# Antibody substitutions against Stenotrophomonas ExbD/TolR

The target is the biopolymer transport protein ExbD/TolR from Stenotrophomonas.

Target sequence: MSVLVNAEGRYFINDQEVLRNDVESVKRTIVQVAGDDREQTVLLRADARTPYQAVVTVQDALGQLGFRRIAIATAPDVAQ

Starting antibody Fv, numbered sequentially along each chain: VH: EVQLQQSGPVLVKPGASVKISCKASGYNFLRNQVHWVRQSNGKSLEWIGRIKIRYGTPSYKHNFKDKASLTVDKSSSTAYMELHSLTSEDSAVYYCARFLLLYWGQGTTLTVSS VL: QAVVTQESALTTSPGETVTLTCRSSTGAVADNHIPNWVQEKPDHLFTGLIAGVTLRRPGVPARFSGSLIGDKAALTITGAQTEDEAIYFCALENSDTTVFGGGTKLTVL

Modelled complex:
């Protein structure tokens, strides 16, 4: 599963935008995409200008859902 | 609509085995686990075990390891729990549940009576 | 061998805020547990409310919220209603097993 937090602090999960910018909506979208496959490695991509709090929000959401492996990468390609 | 449809009530004698089914319906894509839980005589809930549907990999609470056998039929989206060597202490309502316990079956009443 | 502890009973009134707690015998809930909350209503009607600390099941009223408070998981009902009278179970999940608490009987008078 791929998670993108763009420079504006908007969230994309496998290129699907999370329409509401809150932790519950992020969690719901993660669950829709990944289900109970919590042993997979999640690729978390962020821009250099991405607000730190937005990245923390995603990391917390993943942790609270039981995802144990998060790989963080600075991704230059922001699909809009 | 996510639904978990369990098999009907069962009355058996001590020493018997039974197999309870849990058929999932609705959408699909969720890579799910099925949890099995029981409630005896208005007591607290006991977690029995879970099975990862995709892999068919079970995990059991220690005291149920020799009592229960969890399996899945992927083609029918159905999970099964077989209970062995039944005694009157196994009389309970048995539930299947999925996805972090958010969705529950209607329950299957098991009565073990001589 | 974790023991999960909940209040045995709580009483509240319509419109009040009530918080139910869930504790693990092995340490802080946040360390290795994913808290889940389940409602039992009469005739063995089980409804999952909250998973993954805060994730509300679609269709569960917004007055139900989950959180972590200190070492415990918490379920808060903001503006309790008479239909919220039920037994509430906490379940703490790790990678291998799930352990249920004894349940909290909530009375709404």
């Amino acid at each position: 599963m791929s998670v993108l937090v763009n420079a504006e602090g908007r969230y994309f999960i496998n290129d699907q935008e999370v329409l509401r910018n809150d932790v519950e909506s992020v969690k719901r979208t993660i669950v829709q995409v990944a289900g109970d496959d919590r042993e997979q490695t999640v690729l978390l991509r962020a821009d250099a200008r991405t607000p730190y709090q937005a990245v923390v929000t995603v990391q917390d959401a993943l942790g609270q859902l039981g995802f144990r492996r998060i790989a963080i990468a600075t991704a230059p390609d922001v699909a809009q | 609509e996510v639904q978990l449809q369990q098999s009907g009530p069962v009355l058996v004698k001590p020493g018997a085995s039974v197999k309870i089914s849990c058929k999932a319906s609705g959408y699909n894509f969720l890579r799910n686990q099925v949890h099995w839980v029981r409630q005896s005589n208005g007591k607290s809930l006991e977690w029995i075990g879970r099975i990862k549907i995709r892999y068919g990999t079970p995990s059991y609470k220690h005291n149920f390891k020799d009592k229960a056998s969890l399996t899945v039929d992927k083609s029918s989206s159905t999970a099964y729990m077989e209970l062995h060597s039944l005694t009157s202490e196994d009389s309970a309502v048995y539930y299947c549940a999925r996805f972090l316990l958010l969705y529950w079956g209607q329950g299957t009443t098991l009565t073990v009576s001589s | 061998q974790a023991v999960v502890t909940q209040e045995s009973a709580l009483t509240t009134s319509p419109g009040e805020t009530v918080t139910l707690t869930c504790r693990s015998s092995t340490g802080a809930v946040a360390d290795n547990h994913i808290p889940n909350w389940v409602q039992e209503k009469p005739d063995h009607l089980f409804t999952g409310l909250i998973a993954g600390v805060t994730l509300r099941r679609p269709g569960v009223p917004a007055r139900f919220s989950g959180s972590l408070i200190g070492d415990k998981a918490a379920l808060t009902i903001t503006g309790a209603q008479t239909e919220d009278e039920a037994i509430y179970f906490c379940a703490l999940e790790n990678s291998d097993t799930t352990v249920f608490g004894g349940g909290t009987k909530l009375t709404v008078l």

All structures and binding effects described here are computed predictions; none are measured.

## CDR-H3 and CDR-L3

Heavy-chain F99, in CDR-H3, packs against target V31 and D36. Does F99Y gain or lose affinity compared with the starting design? It is predicted to lose affinity, so F99 stays. The tyrosine keeps V31 but lets go of D36. Heavy-chain Q33 and L100 pick up contacts, while heavy-chain R31 loses its backbone hydrogen bond to D36. The added hydroxyl may be shifting the fit.

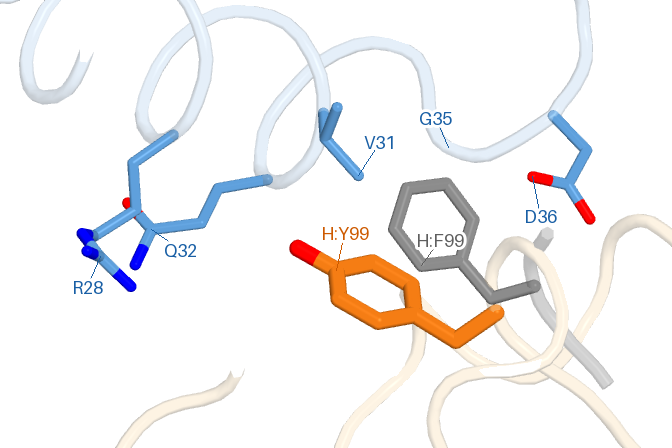
Heavy-chain F99Y near target V31, G35 and D36, with the old side chain gray, the new one orange and target residues blue. The close-ups each come from a single predicted structure, whose polar contacts are dashed; the description keeps to bonds found in a majority of the models.

Light-chain S95, in CDR-L3, only grazes target R68. Could S95K weaken the interaction? Unlikely; predicted binding stays similar, and the substitution is not kept. Heavy-chain F99 gains packing on target R38, but the lysine merely brushes target E39, forming no salt bridge to reward its charge.

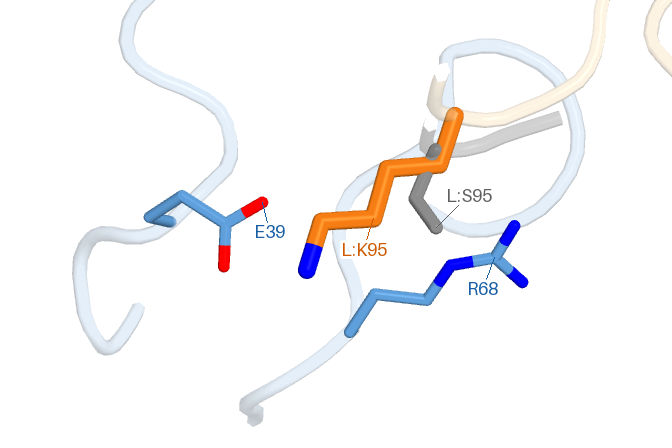
Light-chain S95K with target E39 and R68.

## The heavy-chain loops and their neighbors

Heavy-chain N32, in CDR-H1, makes scant contact with target D36. What does N32Y do to the interaction? It tightens it in the prediction, giving the best design so far. The tyrosine hydrogen-bonds to the backbone of target V31 and lies against G35, where the absence of a side chain plausibly lets a ring approach closely. Heavy-chain R31 gains a hydrogen bond to the backbone of target Q32, and heavy-chain F99 reaches R38, although heavy-chain K52 loses its salt bridge with E39.

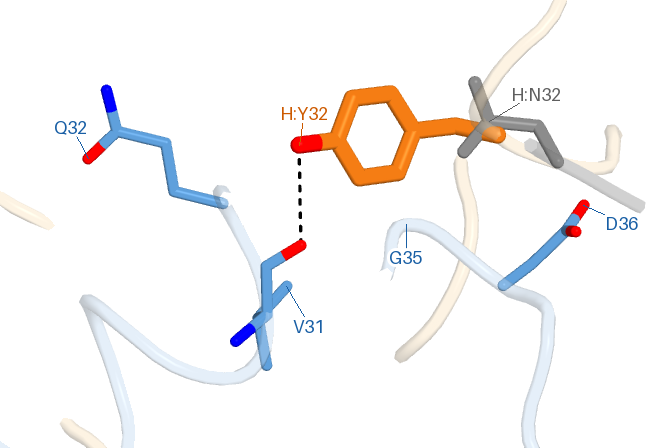
Heavy-chain N32Y with target V31, Q32, G35 and D36.

With Y32 in place, heavy-chain F99 rests on target G35, D36 and R38. Does F99Y now make a better or a worse binder? A much worse one, by prediction. The tyrosine holds D36 and R38 but loses G35, which seems too small a change to explain the whole drop.

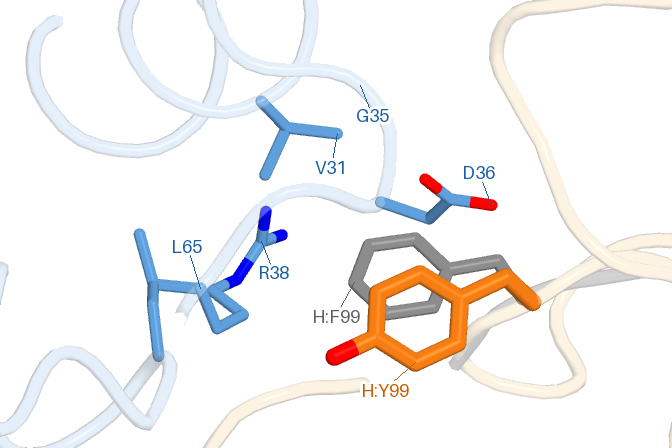
Heavy-chain F99Y with target G35, D36 and R38.

Heavy-chain R31 hydrogen-bonds to the backbone of target Q32, V33 and D36. Light-chain R56, in CDR-L2, packs and forms a salt bridge with target E24, and its backbone bonds to R28. What is the verdict on heavy-chain R31S with light-chain R56K? Unfavorable: far weaker predicted binding, with no reliable placement on the target. Serine probably lacks the reach of R31, and lysine may pair differently with E24, but either could be responsible.

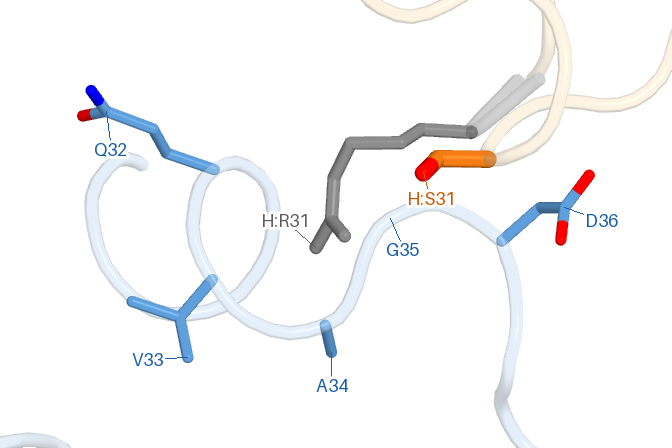
Heavy-chain R31S, laid onto the earlier design's pose, near target Q32, V33 and D36.

Heavy-chain Y32 engages target V31 and G35, while light-chain I34, in CDR-L1, packs against target G66. Does heavy-chain Y32L with light-chain I34L strengthen, weaken or preserve binding? It weakens it greatly, by this estimate, and the model cannot settle on a complex. Leucine cannot supply the tyrosine's hydroxyl, and it branches differently from isoleucine; the two effects cannot be separated here.

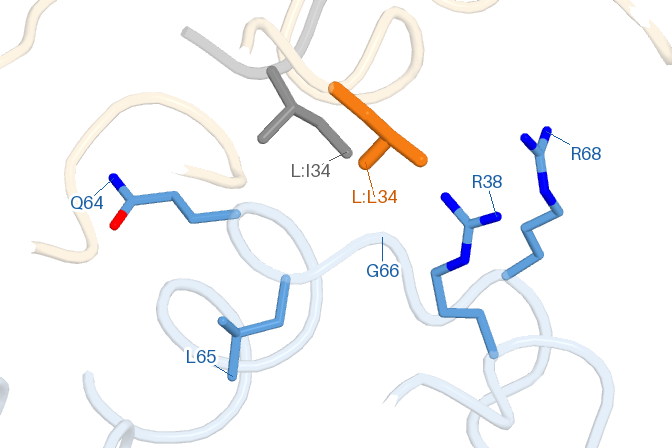
Light-chain I34L with target Q64, L65 and G66.

Heavy-chain K52, in CDR-H2, now only skims target D36. Does K52T gain or lose affinity? It loses a great deal of predicted affinity, leaving the bound arrangement uncertain. So faint a contact does not explain this, though the lysine's charge might matter near the acidic target loop.

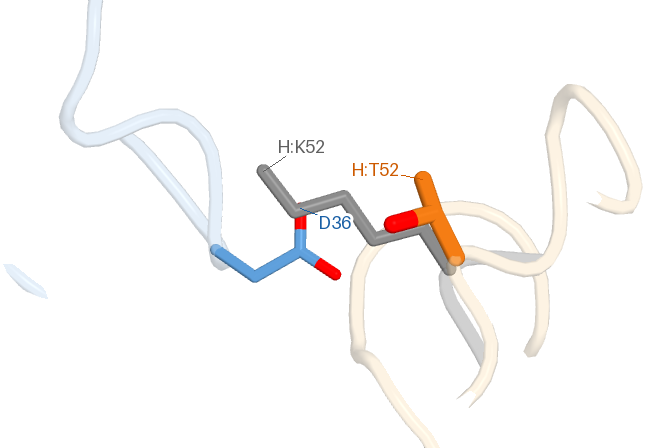
Heavy-chain K52T, laid onto the earlier design's pose, beside target D36.

## Contacts around target L65 and V31

Light-chain I34 still sits against target G66. Could I34V weaken the interaction? Unlikely; it is predicted to strengthen it, and this becomes the best design so far. Valine packs on target Q64 and L65 instead. One carbon smaller but similarly branched, it may let the loop settle against the end of that helix.

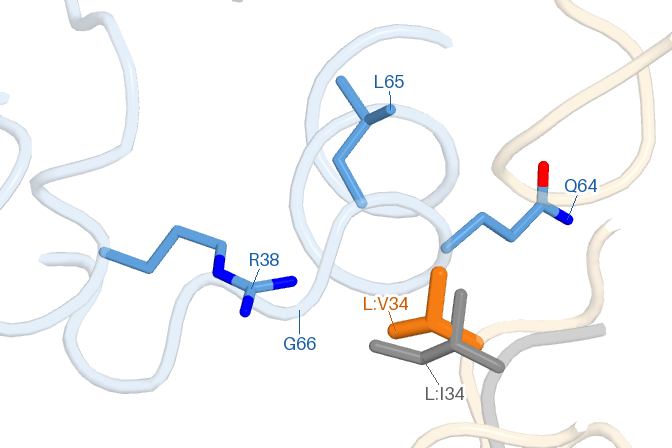
Light-chain I34V with target Q64, L65 and G66.

In CDR-L2, the backbone of light-chain G52 hydrogen-bonds to target K27, and light-chain V53 packs on target Q64. What does G52Y/V53L do to the interaction? It loosens it severely in the prediction, and no trustworthy complex emerges. Both substitutions add bulk, so crowding is plausible, though neither can be singled out.

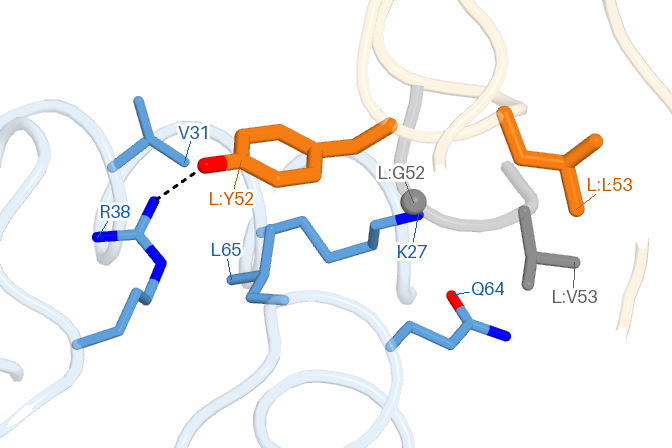
Light-chain G52Y/V53L near target K27, Q64 and L65.

Heavy-chain F99 lies across target V31, D36 and R38 in the best design so far. Would F99N make a better or a worse binder? A far worse one is predicted, with no dependable binding geometry. A small polar amide probably cannot replace the broad ring surface that spans these residues.

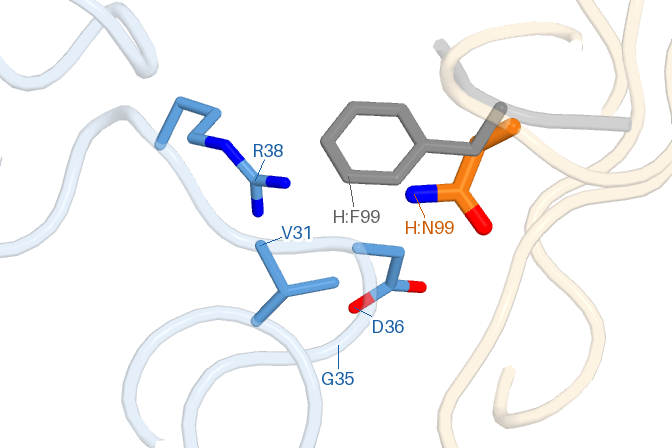
Heavy-chain F99N with target V31, D36 and R38.

## CDR-L2 and the helix carrying K27

Light-chain L55 packs against target K27 and R28, close to the backbone bond from light-chain G52 to K27. What is the verdict on G52S/L55R? Unfavorable: much weaker computed binding, and the antibody's position is unresolved. Arginine brings positive charge toward two basic residues, and serine adds a side chain where there was none. Either might disturb the fit.

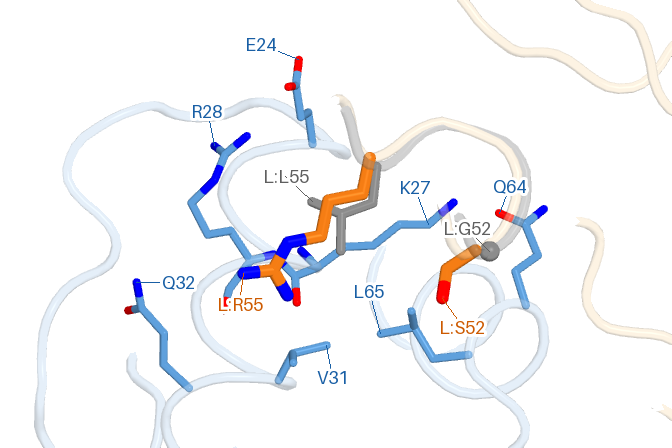
Light-chain G52S/L55R, laid onto the earlier design's pose, near target E24, K27 and R28.

Now take light-chain L55 alone, with its packing on target K27 and R28. Does L55W strengthen, weaken or preserve binding? It weakens it sharply, by this estimate, with no convincing docked structure. Tryptophan is hydrophobic too, so size or shape is the likelier problem; leucine seems well matched to the nonpolar stems of those target side chains.

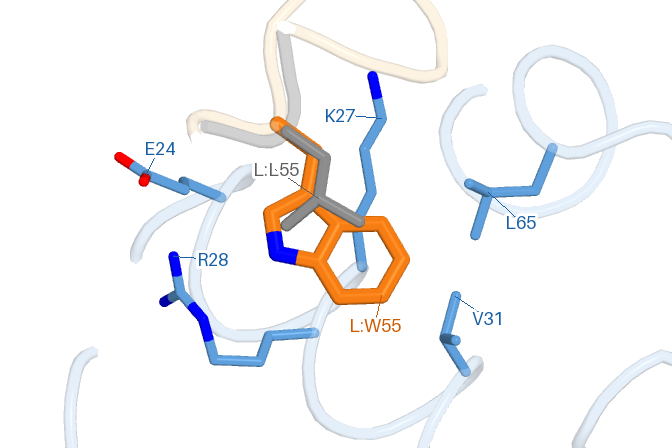
Light-chain L55W, laid onto the earlier design's pose, near target K27 and R28.

Next door, light-chain T54 hydrogen-bonds to target K27. Does T54W gain or lose affinity? Predicted affinity falls steeply, and the model finds no secure placement. The substitution removes a hydroxyl suited to lysine and adds a large ring that may not fit.

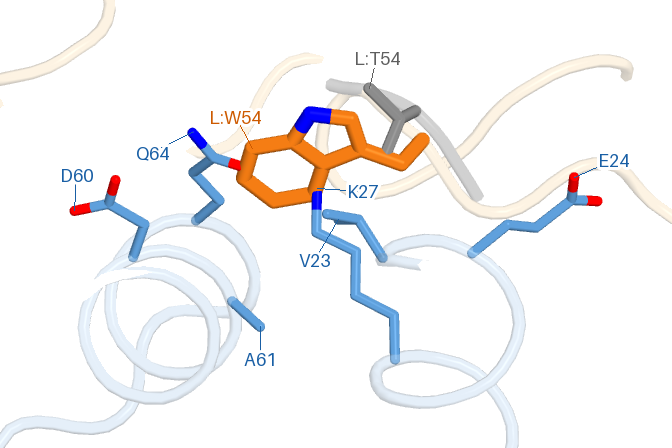
Light-chain T54W, laid onto the earlier design's pose, near target K27, D60 and Q64.

## CDR-H1, CDR-H3 and nearby light-chain positions

Heavy-chain R31 bonds to the backbone of target Q32, V33 and D36, and light-chain S95 now hydrogen-bonds to target R68. Could heavy-chain R31K with light-chain S95K weaken the interaction? Unlikely; the pair is predicted to strengthen it, and both carry into the best design so far.

K31 preserves the arginine's hydrogen bonds, K95 packs on R68, and heavy-chain F99 adds target G35. A long cationic side chain plausibly suits the exposed carbonyls at the helix end around Q32 and V33. S95K alone changed little earlier, but that was in a different design, so the credit cannot be assigned.

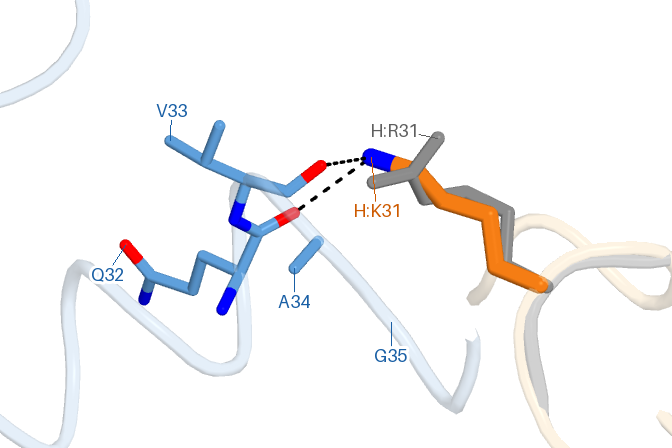
Heavy-chain R31K with target Q32, V33 and G35.

Heavy-chain F99 now covers target V31, G35, D36 and R38, while light-chain P35, in CDR-L1, has no lasting target contact. What does heavy-chain F99Y with light-chain P35V do to the interaction? Nothing notable; predicted binding holds, and neither is kept. The tyrosine retains the packing and hydrogen-bonds to R38 and the G35 backbone, while heavy-chain K31 gains packing on G35. Light-chain V35 makes no steady contact. It might help accommodate the tyrosine indirectly, but P35V is not tested alone.

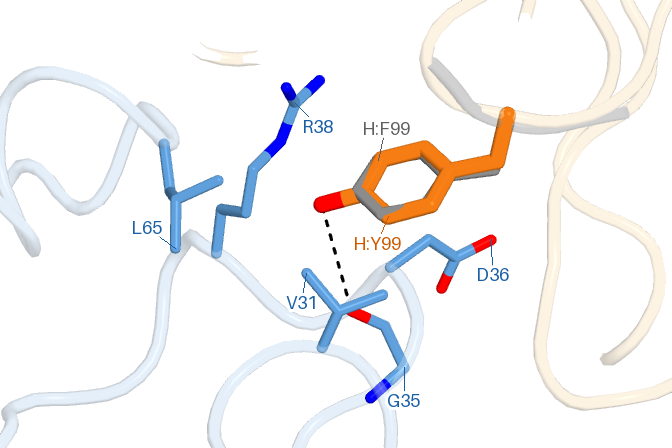
Heavy-chain F99Y with target V31, G35, D36 and R38.

Light-chain T97, in CDR-L3, also lacks steady target contact, and heavy-chain F99 packs as before. Does heavy-chain F99Y with light-chain T97Y make a better or a worse binder? A worse one, by prediction, so both are set aside. Y99 loses target V31 and G35, Y97 forms no steady contact, and light-chain E93 loses its salt bridge with target R38. Either substitution could contribute, though the fit of Y99 appears sensitive to its surroundings.

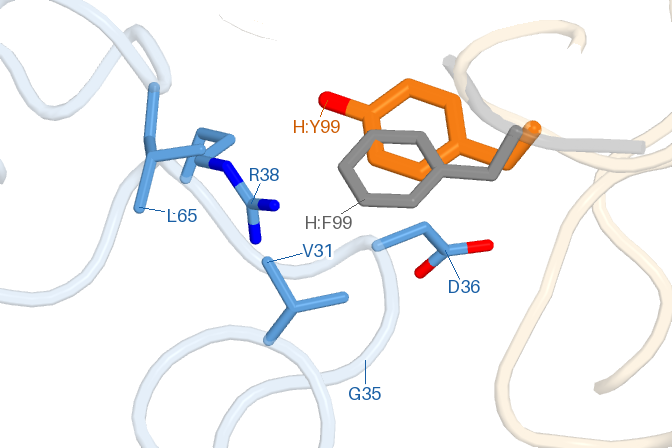
Heavy-chain F99Y near target V31, G35, D36 and R38.

## The whole interface

The best design overall carries heavy-chain R31K/N32Y and light-chain I34V/S95K. It is predicted to bind far better than the starting design, with a confidently modelled interface.

Its sequence: VH: EVQLQQSGPVLVKPGASVKISCKASGYNFLKYQVHWVRQSNGKSLEWIGRIKIRYGTPSYKHNFKDKASLTVDKSSSTAYMELHSLTSEDSAVYYCARFLLLYWGQGTTLTVSS VL: QAVVTQESALTTSPGETVTLTCRSSTGAVADNHVPNWVQEKPDHLFTGLIAGVTLRRPGVPARFSGSLIGDKAALTITGAQTEDEAIYFCALENKDTTVFGGGTKLTVL

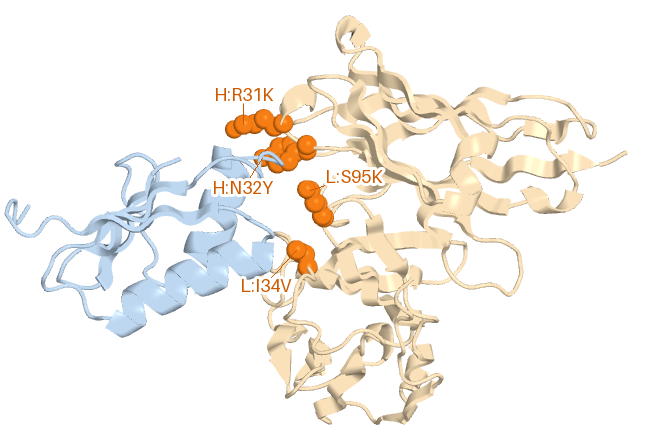
The whole final complex, with the target pale blue, the binder pale orange and side chains that differ from the start as orange spheres.

What does this target want from a binder? Along target V31 to R38, the predictions favor a long basic side chain at heavy-chain 31, tyrosine at 32 and phenylalanine at 99, with heavy-chain Q33 against D36 and light-chain E93 paired with R38. Against target Q64 and L65, they favor a compact valine at light-chain 34, with light-chain V53 also on Q64. Light-chain K95 rests on target R68, though its own contribution is uncertain.

Along target E24, K27 and R28, the predictions favor leaving the light chain as it is: tiny G52, hydrogen-bonding T54, aliphatic L55 and R56 for the salt bridge. They argue against adding bulk to this loop, putting asparagine at heavy-chain 99, or trading heavy-chain K52 for threonine despite its lack of firm contact. Tyrosine at heavy-chain 99 at best breaks even in the predictions, even when it adds hydrogen bonds.